Designing a nanobody against a Flammeovirga DUF4625 protein

The starting design was a nanobody (VHH) set against a DUF4625 domain-containing protein from Flammeovirga, whose sequence here may be a single domain. Every structure and every effect on binding below was computed, and none was measured. Residues are numbered sequentially along each chain, without an antibody numbering scheme.

Target: MKKHLLKNYLFLIIVLFGSVGCQDNDEFQKELVQIYEIETDHIIEEDTTEYLGLNASFSYIDFAYLRVDIKPTDEATQHWNSTFIYDDLTEYEFHGQYSIPKDASGEYEIILYLSDKNGYQTQLSQTFRLEEH

Starting design: DVQLVESGGGLVQAGGSLGLSCAASGTIGKIFIMGWYRQAPGKQREMVATSFSNGVTRYADSAKGRFTISRDNAKNTVYLQMNSLKPEDTAVYYCNYVMGSQTTPVEEYWGQGTQVTVSS

Modelled complex:
């Protein structure tokens, strides 16, 4: 029984990425909190299980969290809306795998939000397309 | 299942103080965010304060300097200390938890709300 799933994600978006104010002289430290690239891949295992693979690289000074959102665009045929939070990363390379819901096709967006304990934040997004089967 | 129970609401005079708490029970996963929201009659629900698992906190402008969020991870409980209360703080206050794991999507849970009324 699903009780509050879809409604709850709408409230989540409002909250997670509040900012701490930036000062004029911290431009160098902003450059140290970056997402350099996002690559996605459609992975099909031998048992026909399908995953969205994510490879990303980034930098930070004092890691706070990485949030990964997957959500549909207007061209998606299935409502795939998921959020993942990582609060213990220690590397600058990130690899994720996300189960693709059955019958999901069309265009989706993946959005990475990287936050540092010093209040520096950045985001990067990419669309990807899932073919019909 | 997860249930959130708020307590500590009530009637208080302007300038006074009130402490809210919210405890989670049930099958508790990792809690990434504990937060407080409020909704006054005829208004949209708004964030008041949030506490992230690694110590980052955030406050609405209207709460800064007056309200303090804190959490007790061992008890799965979040607190909101509200000082220097004003009539415009009158609202139903809701707690909100974001839980999950790093291998499954997170889920959001809400309490039933507790009324805070600040009289002039």
């Amino acid at each position: 029984m699903k009780k509050h799933l879809l409604k709850n994600y709408l409230f989540l978006i409002i909250v997670l990425f509040g900012s701490v104010g930036c000062q004029d002289n911290d431009e160098f430290q902003k450059e140290l909190v970056q997402i350099y690239e996002i690559e996605t891949d459609h992975i099909i295992e031998e048992d026909t299980t399908e995953y969205l693979g994510l490879n990303a690289s980034f930098s930070y000074i004092d890691f706070a969290y990485l949030r990964v959102d997957i959500k549909p665009t207007d061209e998606a045929t299935q409502h795939w809306n998921s959020t993942f939070i990582y609060d213990d990363l220690t590397e600058y390379e990130f690899h994720g795998q996300y189960s693709i819901p059955k019958d999901a096709s069309g265009e989706y967006e993946i959005i990475l939000y990287l936050s540092d304990k010093n209040g520096y934040q950045t985001q990067l997004s990419q669309t990807f397309r899932l073919e019909e089967h | 299942d997860v249930q959130l129970v708020e307590s500590g609401g009530g009637l208080v005079q302007a300038g006074g103080s009130l402490g809210l708490s919210c405890a989670a029970s049930g099958t508790i996963g990792k809690i990434f965010i504990m937060g407080w929201y409020r909704q006054a009659p005829g208004k949209q629900r708004e964030m008041v304060a949030t506490s992230f698992s690694n110590g980052v906190t955030r406050y609405a402008d209207s709460a800064k300097g007056r309200f303090t969020i804190s959490r007790d991870n061992a008890k799965n409980t979040v607190y909101l200390q509200m000082n220097s209360l004003k009539p415009e703080d009158t609202a139903v206050y809701y707690c909100n938890y974001v839980m999950g794991s790093q291998t499954t999507p997170v889920e959001e849970y809400w309490g039933q709300g507790t009324q805070v009324t600040v009289s002039s």

In CDR1, K30 formed a salt bridge with target D87, and F32 rested on target I85 and D87. CDR2 met the target around A64, Y65, D87 and K117, while CDR3 ran along target S82 to D88. Several binder residues, including framework W110, also touched the target's largely hydrophobic stretch from N8 to G18. Each mutant was made from the baseline, the best design up to that point, and compared with it. All changes were in the binder.

1. The first mutant was R58->F + V106->I + E108->Q. In CDR2, R58 had hydrogen-bonded to the backbone of target V15 and touched G18. In CDR3, V106 had made backbone hydrogen bonds with target Y9 and T83 and leaned on T83 and I85, while E108 lay against target N8 and L12. The mutant ranked far worse. It could not be placed reliably on the target, and no single change could be blamed.

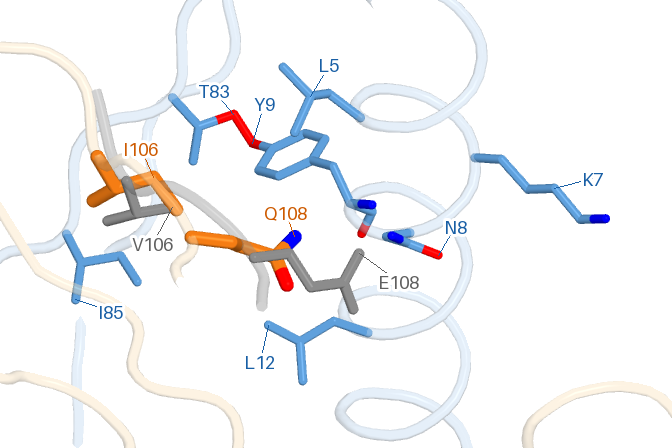
V106->I and E108->Q near target N8, Y9, L12, T83 and I85, with old side chains gray, new ones orange and target residues blue. Here and below, any dashes link polar atoms that lie close in one sampled model; some don't hold up in repeat predictions, and the text doesn't count them.

2. I33->T altered a CDR1 residue that had rested against target L16. This was predicted to impair binding severely, and no dependable binding position emerged. Threonine is smaller and more polar than isoleucine, so it may have been a poor partner for the leucine in this arrangement.

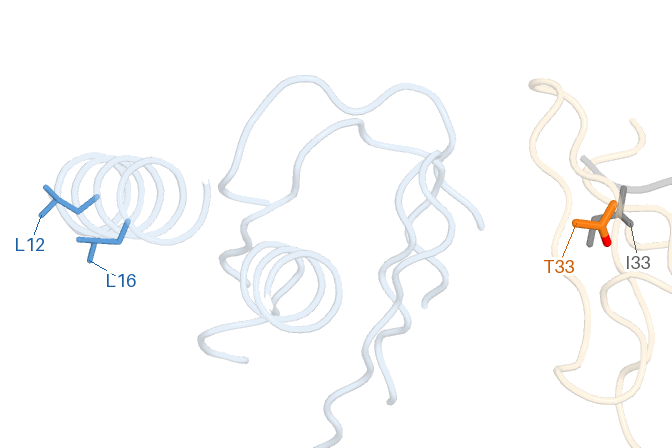
I33->T with target L12 and L16.

3. Next came F52->W + R58->F + Q102->R. F52 in CDR2 had touched target Y65, R58 had met target V15 and G18, and Q102 in CDR3 had lain on target Y86 and hydrogen-bonded to D87 and D88. The combination ranked better and became the baseline. The binder shifted, with W52 contacting target V15 and Y65, and F58 contacting G18 and S19. R102 stayed on target Y86 and formed a salt bridge with D88. A broader ring and a positive charge beside an acidic loop were both plausible gains, but their contributions could not be separated.

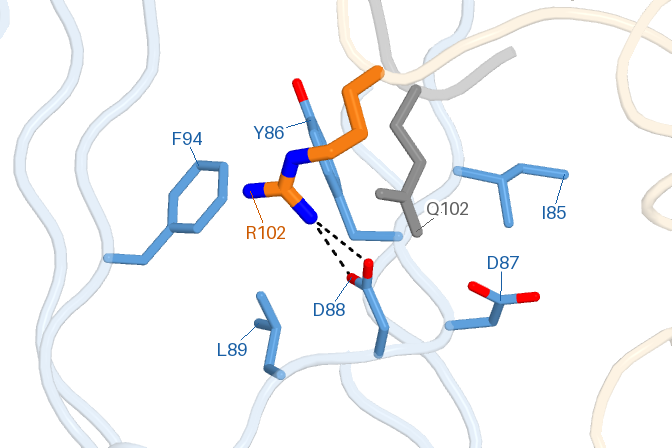
Q102->R among target residues I85 to L89 and F94.

4. T103->Q lengthened a polar CDR3 side chain that had only grazed target F84. The ranking was about the same, so T103 stayed. Although the binder moved, glutamine also just skimmed F84, apparently finding no partner for its amide.

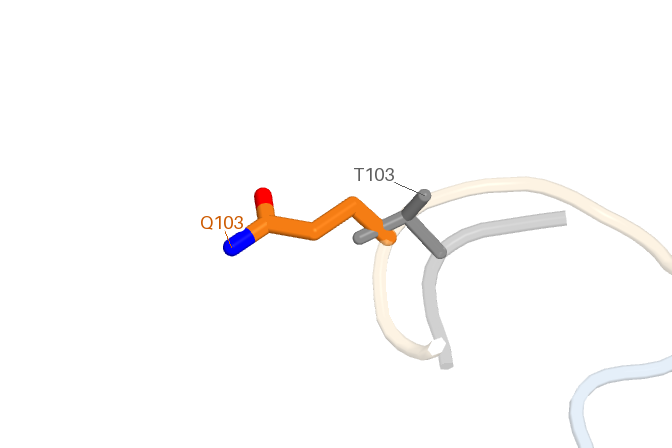
T103->Q, with no target residue near enough to draw.

5. I33->V trimmed a side chain that, in this baseline, had no consistent contact with the target. The change was predicted to improve binding and was carried forward. V33 made no lasting contact either, but the binder settled differently and W52 gained contact with target I85. The benefit was probably indirect. Threonine is close to valine in size, which hinted that nonpolar character mattered here, though it had been tried on a different baseline.

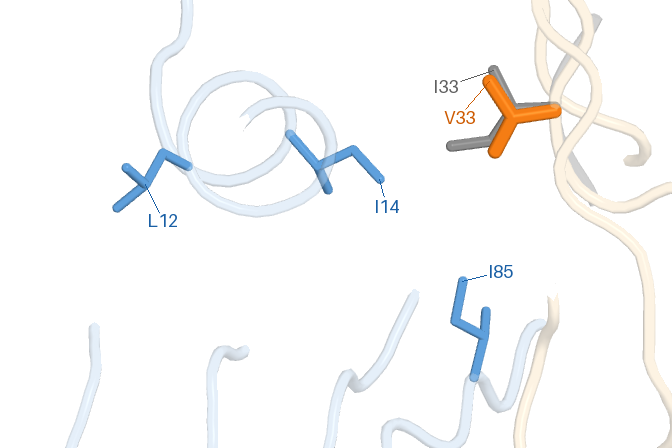
I33->V with target L12, I14 and I85.

6. F58->W enlarged a CDR2 ring that by now sat against target F17. The mutant ranked level with the baseline and was not kept. In a shifted arrangement, W58 touched target F17 and G18, and W52 picked up target V15. Extra contact with this stretch brought no evident advantage.

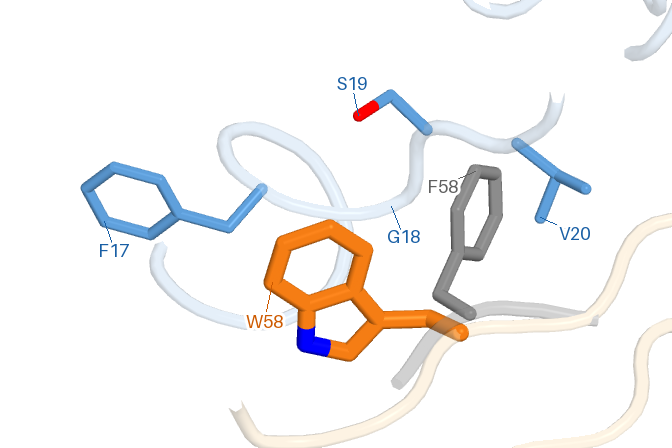
F58->W beside target F17, G18, S19 and V20.

7. N54->L replaced a CDR2 asparagine that had hydrogen-bonded to the backbone of target A64. This mutant ranked better and took over as the baseline. L54 nestled among target F63, A64, D87 and K117. As the binder adjusted, F58 gained contact with target Q121, and R102 added close packing against D88. The ring of F63, the methyl of A64 and the carbon chain of K117 offer nonpolar surface, and covering it probably outweighed the lost hydrogen bond.

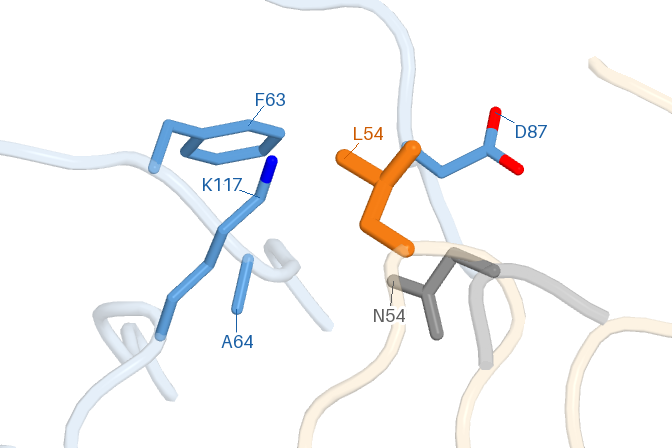
N54->L with target F63, A64, D87 and K117.

8. W52->R exchanged the ring that lay on target Y65 and I85 for a flexible, charged side chain. Predicted binding was badly impaired, and the model found no convincing placement for the binder. An aromatic and an aliphatic neighbour suit a flat hydrophobic ring. Arginine likely lost that fit and brought a charge that was costly to bury.

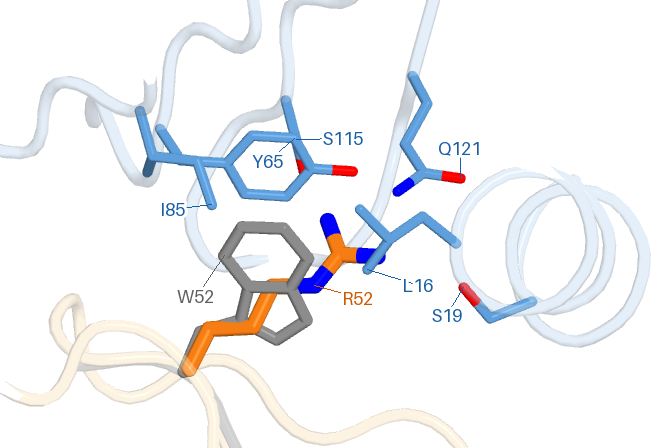
W52->R laid onto the baseline's pose, with target residues including Y65, I85, S115 and Q121.

9. F32->V shortened the CDR1 residue that had covered target I85 and D87. The result ranked far below the baseline. V32 still touched I85 but no longer reached D87, and as the binder moved, F58 lost target Q121. Valine was hydrophobic but probably too small to fill the space the ring had occupied.

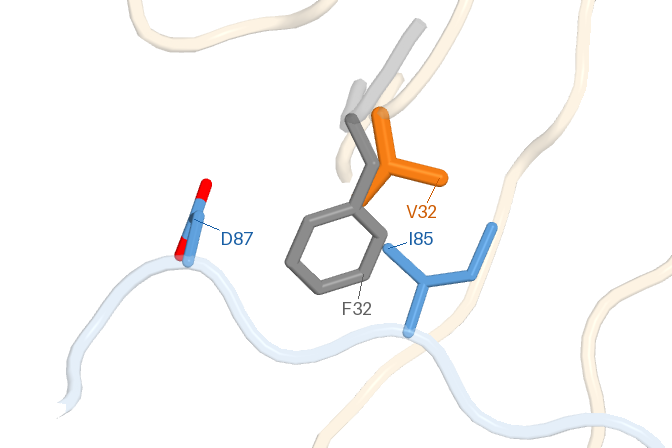
F32->V with target I85 and D87.

10. T50->R put a long, positive side chain at a CDR2 position that no longer had a regular target partner. It was predicted to impair binding. The binder shifted, and R50 lay close to the target's R67, so repulsion between like charges was the likely cause.

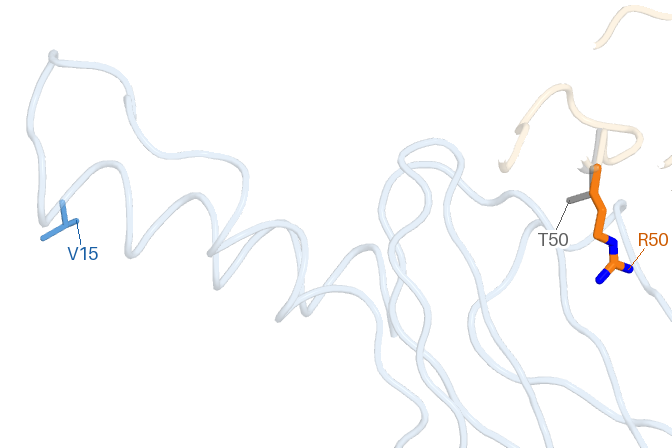
T50->R with target V15.

11. T103->M offered a flexible, nonpolar side chain where threonine had brushed target F84. Predicted binding was essentially unchanged, and the baseline stood. The binder moved, but methionine remained at the fringe of F84, seemingly with little surface to bury.

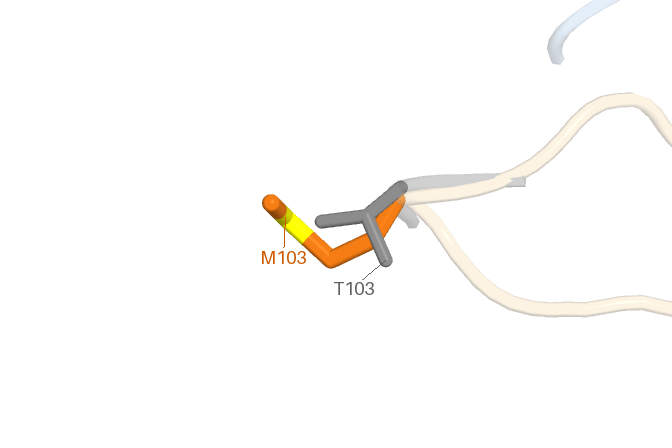
T103->M, with no target residue within drawing range.

12. T103->Y placed an aromatic ring at the same lightly touching position. This mutant ranked on a par with the baseline and was set aside. Tyrosine might have stacked on target F84, yet it made only glancing contact, suggesting that the position was poorly placed for stacking.

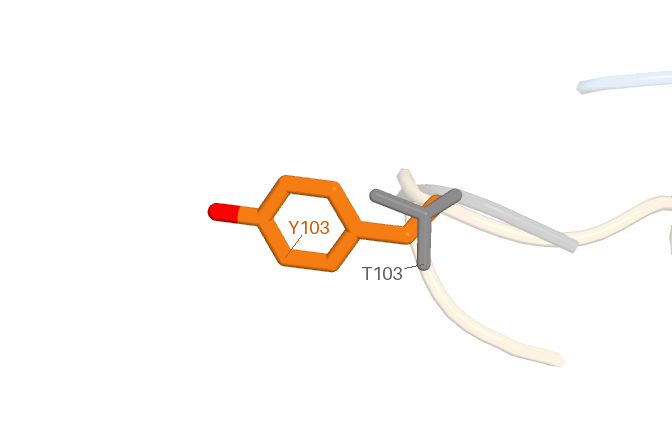
T103->Y, with no target residue close enough to show.

13. F32->Y added a hydroxyl to the ring lying on target I85 and D87. The ranking hardly moved, so F32 remained. Y32 kept both contacts and added a hydrogen bond to the backbone of I85. That bond may merely have repaid the cost of taking the hydroxyl out of water. Set beside the valine mutant, this pointed to the ring as the important feature.

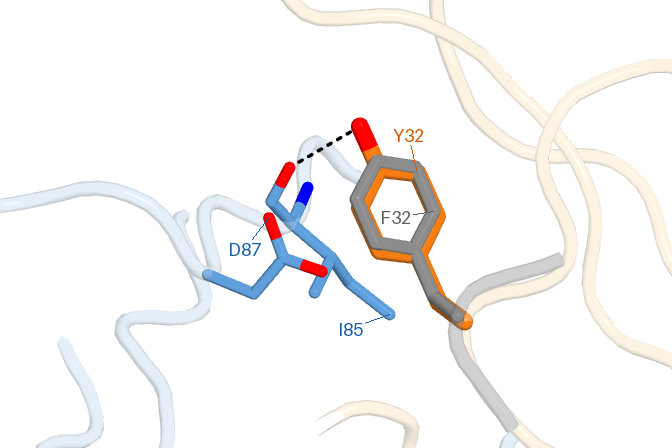
F32->Y with target I85 and D87.

14. S53->A + T57->F + T104->S spanned two loops. In CDR2, S53 had hydrogen-bonded to target D87, and T57 had had no stable contact. In CDR3, T104 had grazed target F84. Together the changes were predicted to impair binding sharply. A53 only brushed D87, F57 found no partner, and S104 still just skimmed F84. The binder shifted, and its V56 lost target A64. The missing hydrogen bond was a reasonable suspect, but no mutant tested it alone.

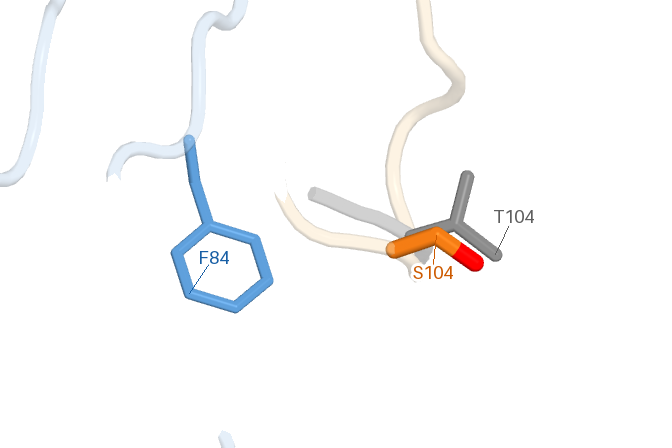
T104->S with target F84.

15. Y59->E introduced a negative charge at a CDR2 position with no persistent target contact. The mutant ranked much like the baseline and was not adopted. Despite a shift of the binder, E59 also stayed clear of the target, so this position probably lay outside the working interface.

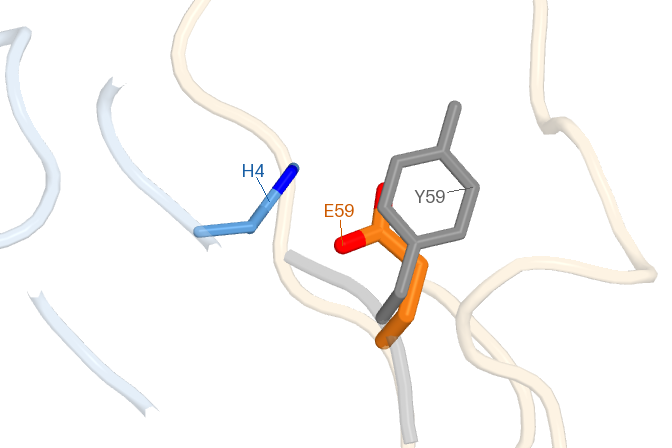
Y59->E with target H4.

16. L54->D put a short, acidic side chain in place of the leucine among target F63, A64, D87 and K117. It ranked far worse. D54 held no steady contact, and in the displaced binder W52 lost target Y65 and I85 while V56 lost A64. Neutral asparagine, of similar size, had been workable here, which implicated the charge. Repulsion from target D87 and the loss of nonpolar packing probably outweighed any attraction to K117.

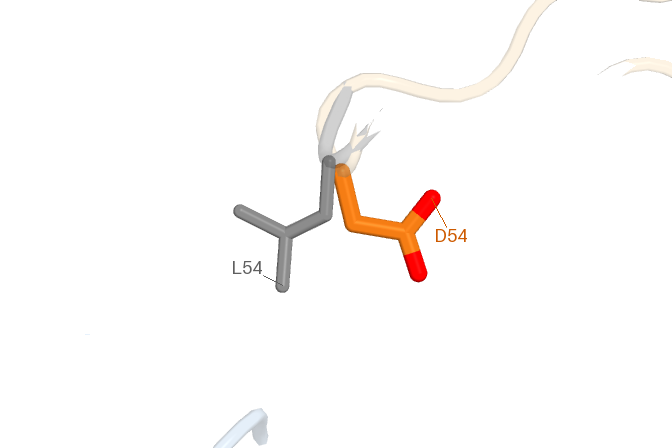
L54->D, with the baseline binder laid onto the new pose and no target residue near enough to draw.

17. T103->I swapped the threonine at the edge of target F84 for a branched hydrophobic residue. It made no appreciable difference to the ranking and was not retained. Isoleucine, like glutamine, methionine and tyrosine, only grazed F84, which fit a position too peripheral for its chemistry to matter.

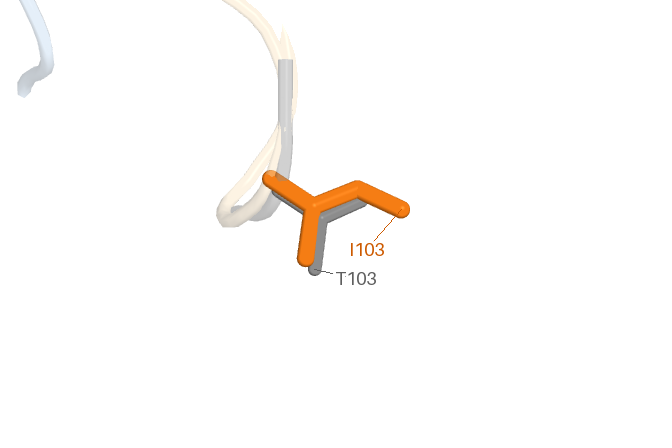
T103->I, with no target residue in drawing range.

The best design overall was mutant 7, carrying I33->V + F52->W + N54->L + R58->F + Q102->R. It ranked far better than the starting design, and its interface was predicted with confidence.

Final design: DVQLVESGGGLVQAGGSLGLSCAASGTIGKIFVMGWYRQAPGKQREMVATSWSLGVTFYADSAKGRFTISRDNAKNTVYLQMNSLKPEDTAVYYCNYVMGSRTTPVEEYWGQGTQVTVSS

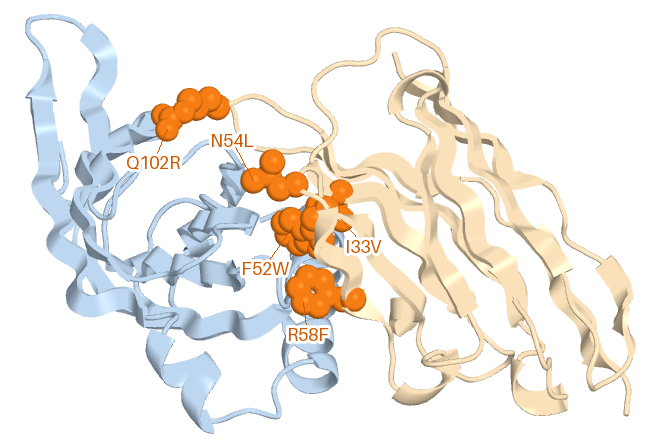
The whole final complex, with the target pale blue, the binder pale orange and the side chains that differ from the start as orange spheres.

The predictions favored a binder centered on two target patches, S82 to D88 and the area around F63, A64, Y65 and K117. The early contacts with target N8 to S19 were absent from the final interface. The clearest preferences were for an aromatic ring at binder position 32 over target I85 and D87, a ring at 52 against target Y65 and I85, and hydrophobic leucine at 54 beside target F63 and A64. Valine at 33 seemed to help indirectly.

Other contacts supported the final model without being tested singly for their contribution. The target's acidic loop was met by positive charges and a hydroxyl, with binder K30 and S53 on D87 and binder R102 on D88. Binder V56 and F58 covered target Y65 and its neighbours, P105 lay on target S82 and F84, and V106 paired backbone to backbone with target T83.

The predictions disfavored shrinking the ring at binder position 32, or placing a positive charge at 52, a negative charge at 54 near target D87, or arginine at 50 near target R67. Threonine at 33 also fared badly in the starting design. The changes tried at 59 and 103 made little difference, and an added hydrogen bond at 32 or a larger ring at 58 brought no predicted gain.